Side-chain replacements in an antibody Fv modeled against a cyanobacterial nucleotidyl transferase domain

A surface that mixes acidic and basic side chains with exposed backbone and a few hydrophobic groups poses a chemical problem, because a binder must compensate for the water it displaces from each polar group it covers. The site examined here, on a polymerase nucleotidyl transferase domain-containing protein from Cyanobacteriota, spread such groups across helices, strands and loops. All structures and binding effects below were computed, not measured, and should be read as predictions.

Target sequence: MLRWPEPHQVLRQVETWAAEQAARVPSLERVAVFGSYGRGQAGVGSDLDLLLIDAHASGSQQERLLLWPLERLPLSCDALVLTPAEHSALLAEGSRFAGELRRDVRWVWPRRS

Starting Fv: VH: QVQLQESGPGLVKPSETLSLTCTVSGMSVSHHNLHWVRQAPGKGLEWLGVILNNGNTFYNTPFTSRLTISVDTSKNQFSLKLSSVTAADTAVYYCARGHSTRTNHWGQGTLVTVSS VL: EIVLTQSPDFQSVTPKEKVTITCRASQSVSILLHWYQQKPDQSPKLLIKHADVLESGIPSRFSGSGSGTDFTLTINSLEAEDAATYYCQQSVQGTATFGQGTKLEIK

Backbone model:
Amino acid sequence: MLRWPEPHQVLRQVETWAAEQAARVPSLERVAVFGSYGRGQAGVGSDLDLLLIDAHASGSQQERLLLWPLERLPLSCDALVLTPAEHSALLAEGSRFAGELRRDVRWVWPRRS
Amino acid sequence: QVQLQESGPGLVKPSETLSLTCTVSGMSVSHHNLHWVRQAPGKGLEWLGVILNNGNTFYNTPFTSRLTISVDTSKNQFSLKLSSVTAADTAVYYCARGHSTRTNHWGQGTLVTVSS
Amino acid sequence: EIVLTQSPDFQSVTPKEKVTITCRASQSVSILLHWYQQKPDQSPKLLIKHADVLESGIPSRFSGSGSGTDFTLTINSLEAEDAATYYCQQSVQGTATFGQGTKLEIK
């Protein structure tokens, strides 16, 4: 059985990765985890759910994901890449997903001052 | 490798309770959203409900009065109980795990026949 | 409640053809629309997530598009193993729903 990384180690790696991406792509504004990592309930077998806010994101989600080297993260991950306007519009919906996103999002980059 | 396996009686009498268990390996049931989906013979997929990793449940509207989904973390299992069954409840029942409400790991399914 | 309506219900197809299946939602699901493949006597398999992102291990001949209410699954050059039933599924509301399915058979 493969050793599963500690959740807080995963979060530090996401923060480091995000800082590297922000240096490379200045339009990246924010990075969060959500799902089990955002809720603080991640453990063995948990996938990593990322939210990237990129002011210049365009095209399909698959096209957007080409810009971001997710394979460098320690776990298989799923990501949504949204513009600030798209993120605001998604949160304004009265959907269960929007509610989960508001509740479970944990912003890991930029660092808190 | 994540594996999910459904188990339970293949035959249930009308008006009784259908009870199924999903045994999970390669992951903890307490860290994922866990779903039940069924498929009547020759028909499409019908989502029954989900139990979230925080214990909250959401059921498809037609089943809200008859369906219970629960988890047993000590056995790494989750279960389905569907009360007051009729022949219309004859189906293959799948357990599944996913992100939010989409499912990317499925059990192999188990046929439950409701018949006198 | 969101209803997902697929078109067509059934299609007889020839290998190497481009095949298009549609899914229409009764109200907006944003990009939270996913596609599954189910071959006979098998469990469903996730093909495409978030309208247009291929799941790992899925051949590149599959693609998805759309947002809001109108979505499309495309198989660019059909292979014999693609004979299956295809389902769309939304993940936006408190209950998830599947479309009624589209069955593809080889001529």

Numbering runs sequentially along each chain and follows no antibody convention. Binder residues are marked heavy or light, and all others belong to the target. Each step made one replacement in the baseline, the best design up to that point.

Step 1 made heavy S100G in CDR-H3, where the serine hydrogen-bonded to target Glu100. Computed binding fell sharply, and the serine was kept. The variant could not be placed reliably on the target, so its contacts were unknown, but loss of the hydroxyl and a more flexible loop may both have contributed.

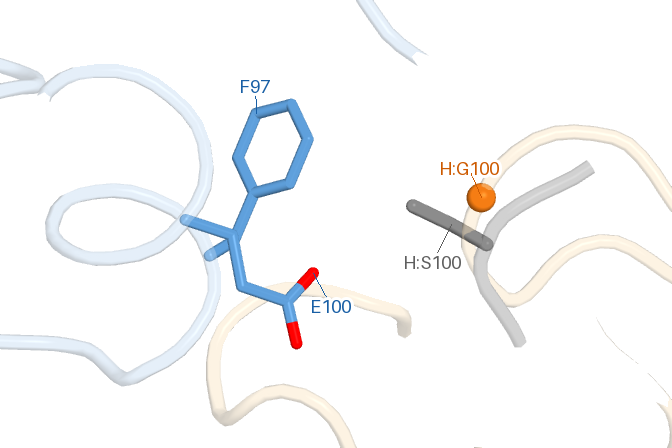
Heavy S100G is shown with target Phe97 and Glu100, with the old side chain in gray, the new residue in orange and the target in blue. Dashes in these pictures mark polar contacts in a single prediction; the text counts only contacts that most of the models share.

Step 2 introduced heavy H99T at the neighboring position, whose histidine lay against target Asp47 and Asp49 and hydrogen-bonded to both. The replacement was predicted to be beneficial and entered the baseline. Threonine only grazed Asp49 and Asp78, but elsewhere heavy His31 gained a backbone hydrogen bond to Ser46, heavy Asn33 bonded to Arg39, and heavy Asn53 met Ser36. Some hydrogen bonds to Gln41, Gly45 and Phe97 were lost. The smaller side chain may have let the heavy-chain loops settle more favorably.

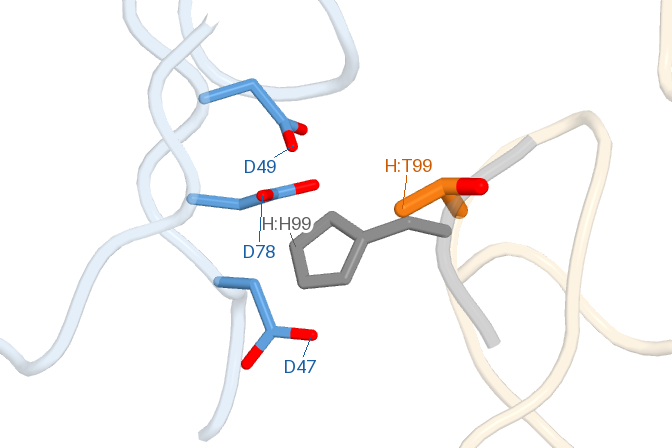
Heavy H99T is shown with target Asp47, Asp49 and Asp78.

Step 3 tested light D52Y in CDR-L2. The aspartate rested against target Ser60 and Gln61 and hydrogen-bonded to the backbone of Gln61 and Gln62. The predicted effect was strongly deleterious, leaving the baseline unchanged. No dependable bound arrangement emerged. A short carboxylate suits the exposed backbone amides at the start of a helix, and a bulky aromatic ring probably could not take its place.

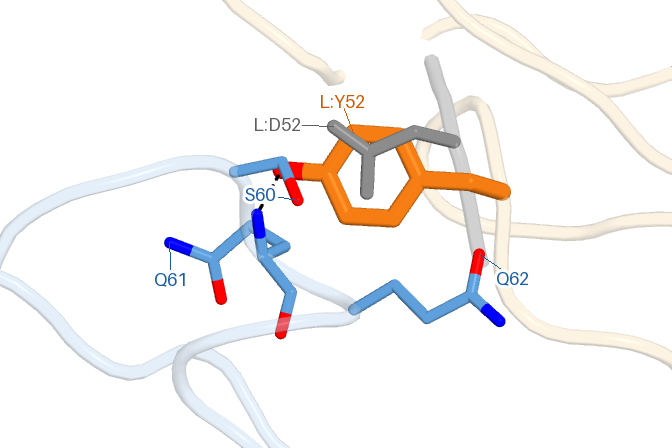
Light D52Y is shown with target Ser60, Gln61 and Gln62.

In step 4, light S91N replaced a CDR-L3 serine in marginal contact with target Phe97. Computed binding went down, and the replacement was dropped. The asparagine bonded to Arg96 through both backbone and side chain, and heavy Ser100 and Thr101 met Phe97. However, the contacts with Ser36, Arg39 and Ser46 acquired in step 2 disappeared, suggesting that the local gain came at the expense of fit elsewhere.

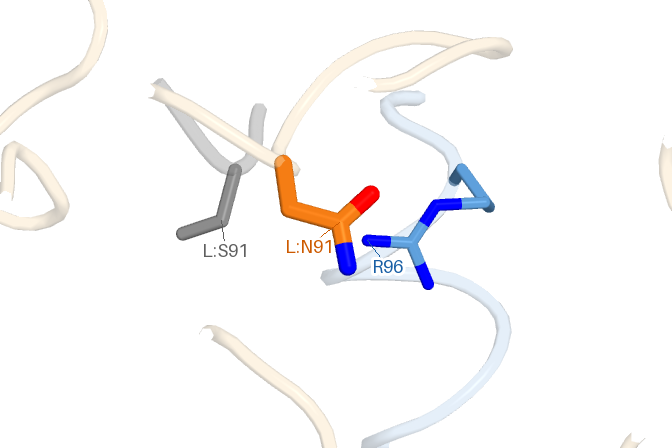
Light S91N is shown beside target Arg96.

Step 5 made light K49R at a framework lysine that lay against target Asp78 and formed a salt bridge with it. This was predicted to be deleterious, so lysine stayed. Arginine preserved the bridge but not the packing, and the backbone bond from light Gly94 to Arg96 was lost, although contacts with Ser95 and Phe97 appeared. The broader guanidinium group may have fitted less well despite its identical charge.

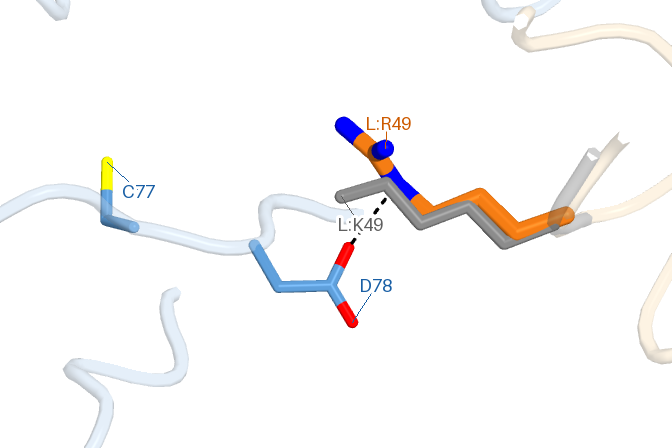
Light K49R is shown with target Cys77 and Asp78.

Step 6 returned to CDR-H3 with heavy S100Y. In this baseline, the serine bonded to target Glu100 and, through its backbone, to Arg96. Computed binding decreased, and the baseline stood. Tyrosine pressed against Phe97 and Glu100 but made neither hydrogen bond. Together with the glycine result, this suggested a need for a small side chain with a hydroxyl close to the backbone.

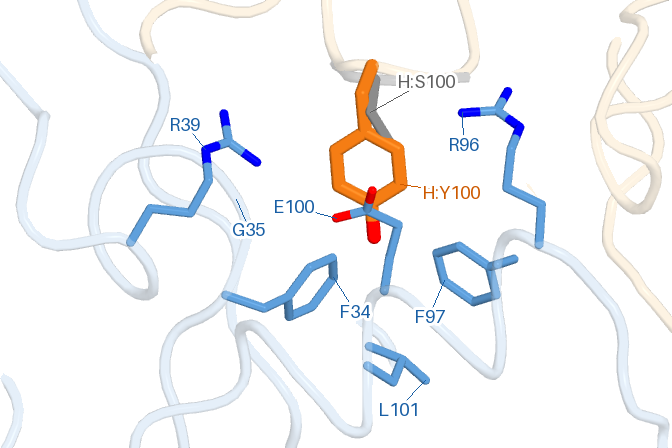
Heavy S100Y is shown among target residues including Arg39, Arg96, Phe97 and Glu100.

Step 7 examined light H50V in CDR-L2, where the histidine leaned on target Leu80. Valine was predicted to be deleterious and was not retained. It touched both Leu80 and Gln61, but contacts elsewhere with Ser36, Ala42 and Arg96 were lost, and light Glu55 came close to the likewise negative Asp78. Removing the ring may have shifted the Fv into a poorer position.

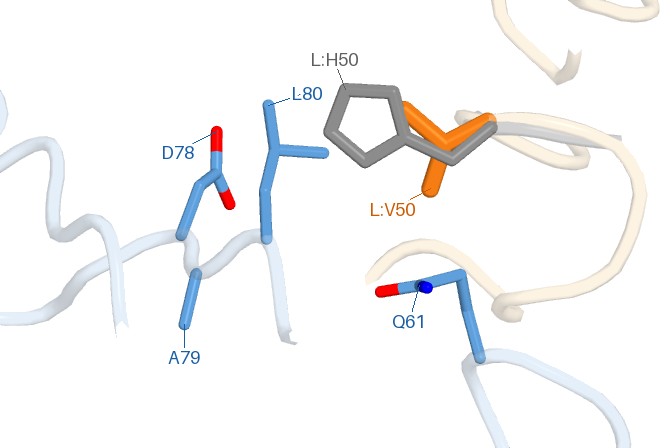
Light H50V is shown with target Gln61, Asp78, Ala79 and Leu80.

Step 8 introduced heavy N53D in CDR-H2. The asparagine touched target Ser36 and Gln41 and hydrogen-bonded to Arg39 and the Gln41 backbone. Computed binding went up, making heavy H99T/N53D the baseline. Aspartate kept the packing, formed a salt bridge with Arg39 and hydrogen-bonded to Ser36, while heavy His31 took over the bond to the Gln41 backbone. The likely advantage was a complementary charge added with almost no change in shape.

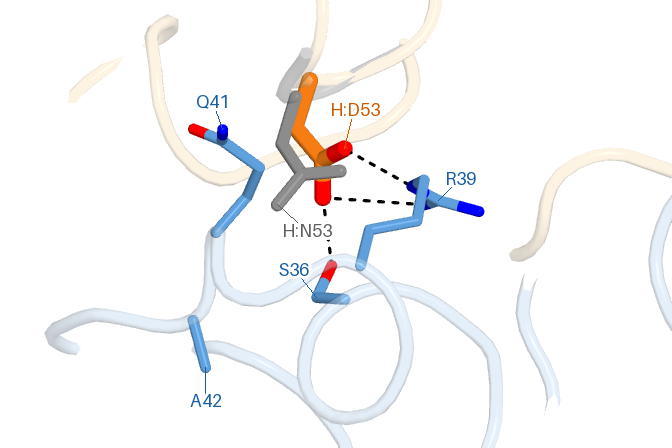
Heavy N53D is shown with target Ser36, Arg39, Gln41 and Ala42.

In step 9, heavy F58E replaced a CDR-H2 phenylalanine that lay against target Arg96. The change was predicted to be beneficial and was carried forward. Glutamate formed a salt bridge with Arg96, heavy Ser100 now bonded to that arginine through its side chain instead of its backbone, and heavy Thr101 packed against it. Pairing the arginine's charge was apparently worth more than covering it with a ring.

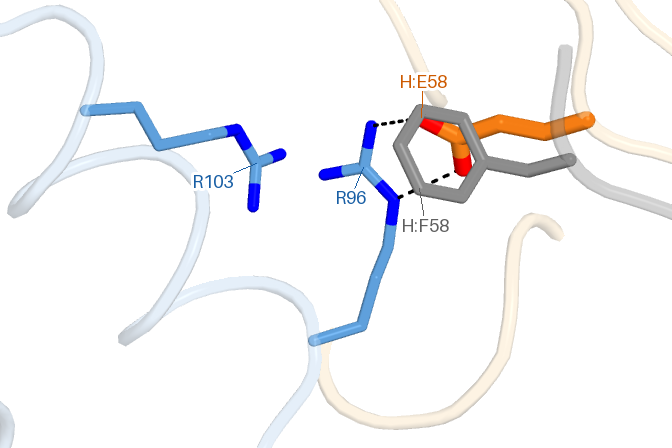
Heavy F58E is shown with target Arg96 and Arg103.

Step 10 tested light D52E, lengthening by one methylene the aspartate that touched target Ser60 and Gln61 and bonded to the backbone of Gln61 and Gln62. Computed binding dropped steeply, and aspartate was retained. Glutamate still touched Ser60 and bonded to Gln61, but it lost the Gln62 bond and the packing against Gln61. As with tyrosine, the probable cause was geometry, since backbone amides have little freedom to follow a displaced partner.

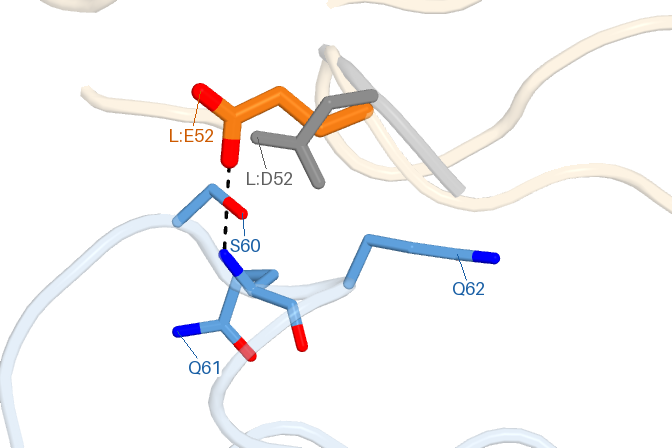
Light D52E is shown with target Ser60, Gln61 and Gln62.

Step 11 made light K49I at the lysine that packed and paired with target Asp78. The prediction was neutral, and the baseline was kept. Isoleucine stayed against Asp78 without a salt bridge, and light His50 gained contact with Gln61. Because arginine had kept the bridge and fared worse, fit seemed to matter more than charge here.

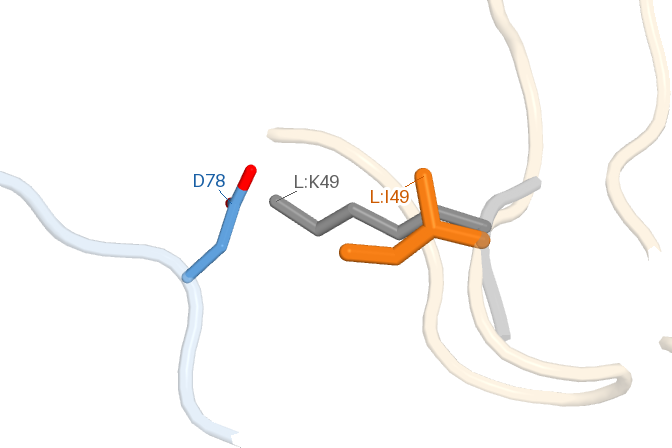
Light K49I is shown beside target Asp78.

Step 12 placed heavy H32Y in CDR-H1, where the histidine bonded to the backbone of target Val44 and rested on Gly45. Computed binding was about the same, so histidine remained. Tyrosine kept the Gly45 contact but lost the hydrogen bond, a loss perhaps offset by new packing of heavy Met27 against Val44 and Gly45.

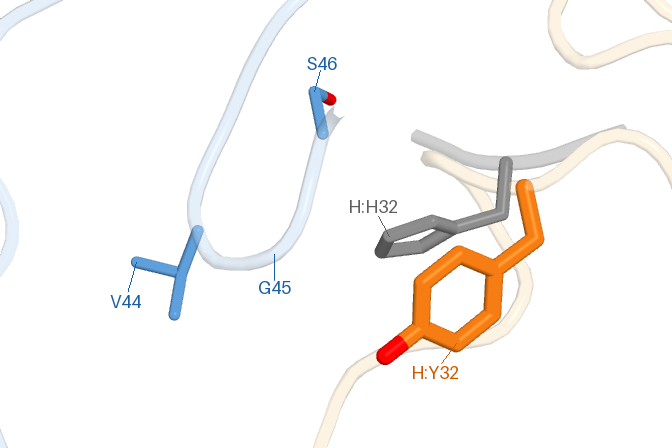
Heavy H32Y is shown with target Val44, Gly45 and Ser46.

Step 13 introduced heavy E58R at the glutamate paired with target Arg96. This was predicted to be deleterious, and glutamate stayed. The arginine found a salt bridge with target Glu100 but sat near the positive Arg96 and Arg103, while heavy Ser100 lost its hydrogen bond to Arg96 and heavy Thr101 its packing there. Repulsion and these losses probably outweighed the new pairing.

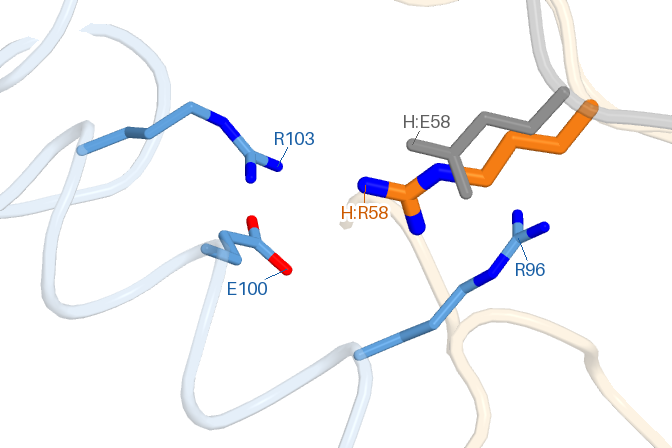
Heavy E58R is shown with target Arg96, Glu100 and Arg103.

In step 14, light L32I altered a CDR-L1 leucine in contact with target Phe97. Computed binding scarcely moved, and the replacement was not adopted. Isoleucine reached both Phe97 and Leu80, and heavy Thr101 and light Val92 also packed against Phe97, while contacts with Ser95 and Arg96 were lost. Either isomer appeared able to cover this hydrophobic patch.

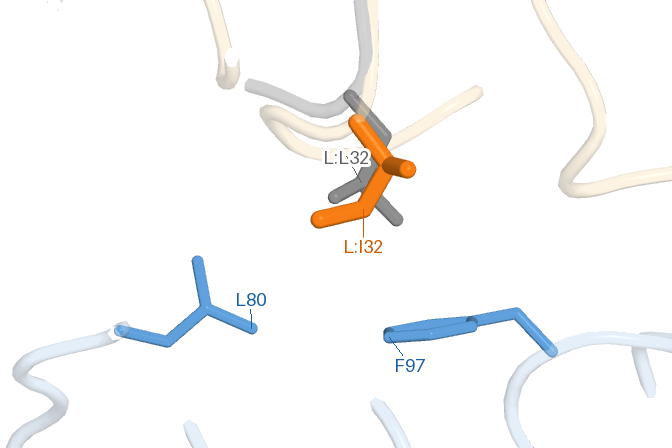
Light L32I is shown with target Leu80 and Phe97.

Step 15 tested heavy H31V in CDR-H1. The histidine lay over target Ala42 and Gly43, bonded to the Gln41 backbone, and used its own backbone to bond to Ser46. Valine was predicted to be neutral, leaving the baseline in place. It kept only the Gly43 contact and the Ser46 bond, while heavy Met27 met Gly45 and heavy His32 lost its bond to Val44. The imidazole contacts may have added little net benefit.

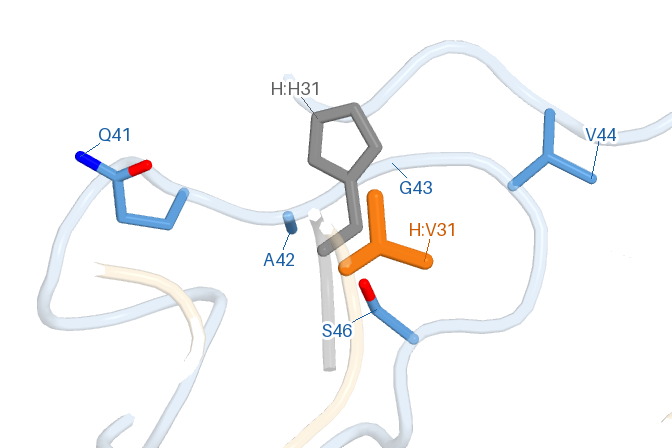
Heavy H31V is shown with target Gln41, Ala42, Gly43, Val44 and Ser46.

The best design overall carried heavy H99T/N53D/F58E with an unchanged light chain. Its computed binding was far better than that of the starting Fv, and its interface was modeled with confidence.

Final Fv: VH: QVQLQESGPGLVKPSETLSLTCTVSGMSVSHHNLHWVRQAPGKGLEWLGVILDNGNTEYNTPFTSRLTISVDTSKNQFSLKLSSVTAADTAVYYCARGTSTRTNHWGQGTLVTVSS VL: EIVLTQSPDFQSVTPKEKVTITCRASQSVSILLHWYQQKPDQSPKLLIKHADVLESGIPSRFSGSGSGTDFTLTINSLEAEDAATYYCQQSVQGTATFGQGTKLEIK

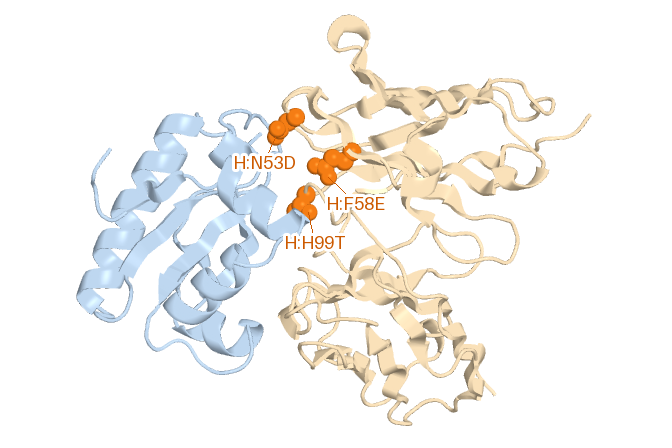
The whole final complex is shown with the target in pale blue, the binder in pale orange and the side chains that differ from the start as orange spheres.

Overall, the predictions favored acidic side chains facing the target's arginines, with heavy Asp53 at Arg39 and heavy Glu58 at Arg96. They also favored small polar residues in CDR-H3, namely threonine over histidine at heavy 99 and serine at heavy 100 to reach target Glu100. Light Asp52, bonded to the backbone of Gln61 and Gln62, tolerated neither substitute tried, and light His50 was preferred to valine against Leu80. There was more latitude at heavy 31 and 32, at light 32, where either aliphatic residue covered Phe97, and at light 49, where lysine or isoleucine packed against Asp78. The models argued against glycine or tyrosine at heavy 100, a longer side chain at light 52, arginine at heavy 58 or light 49, and asparagine at light 91, even where these preserved a charge or added local contacts.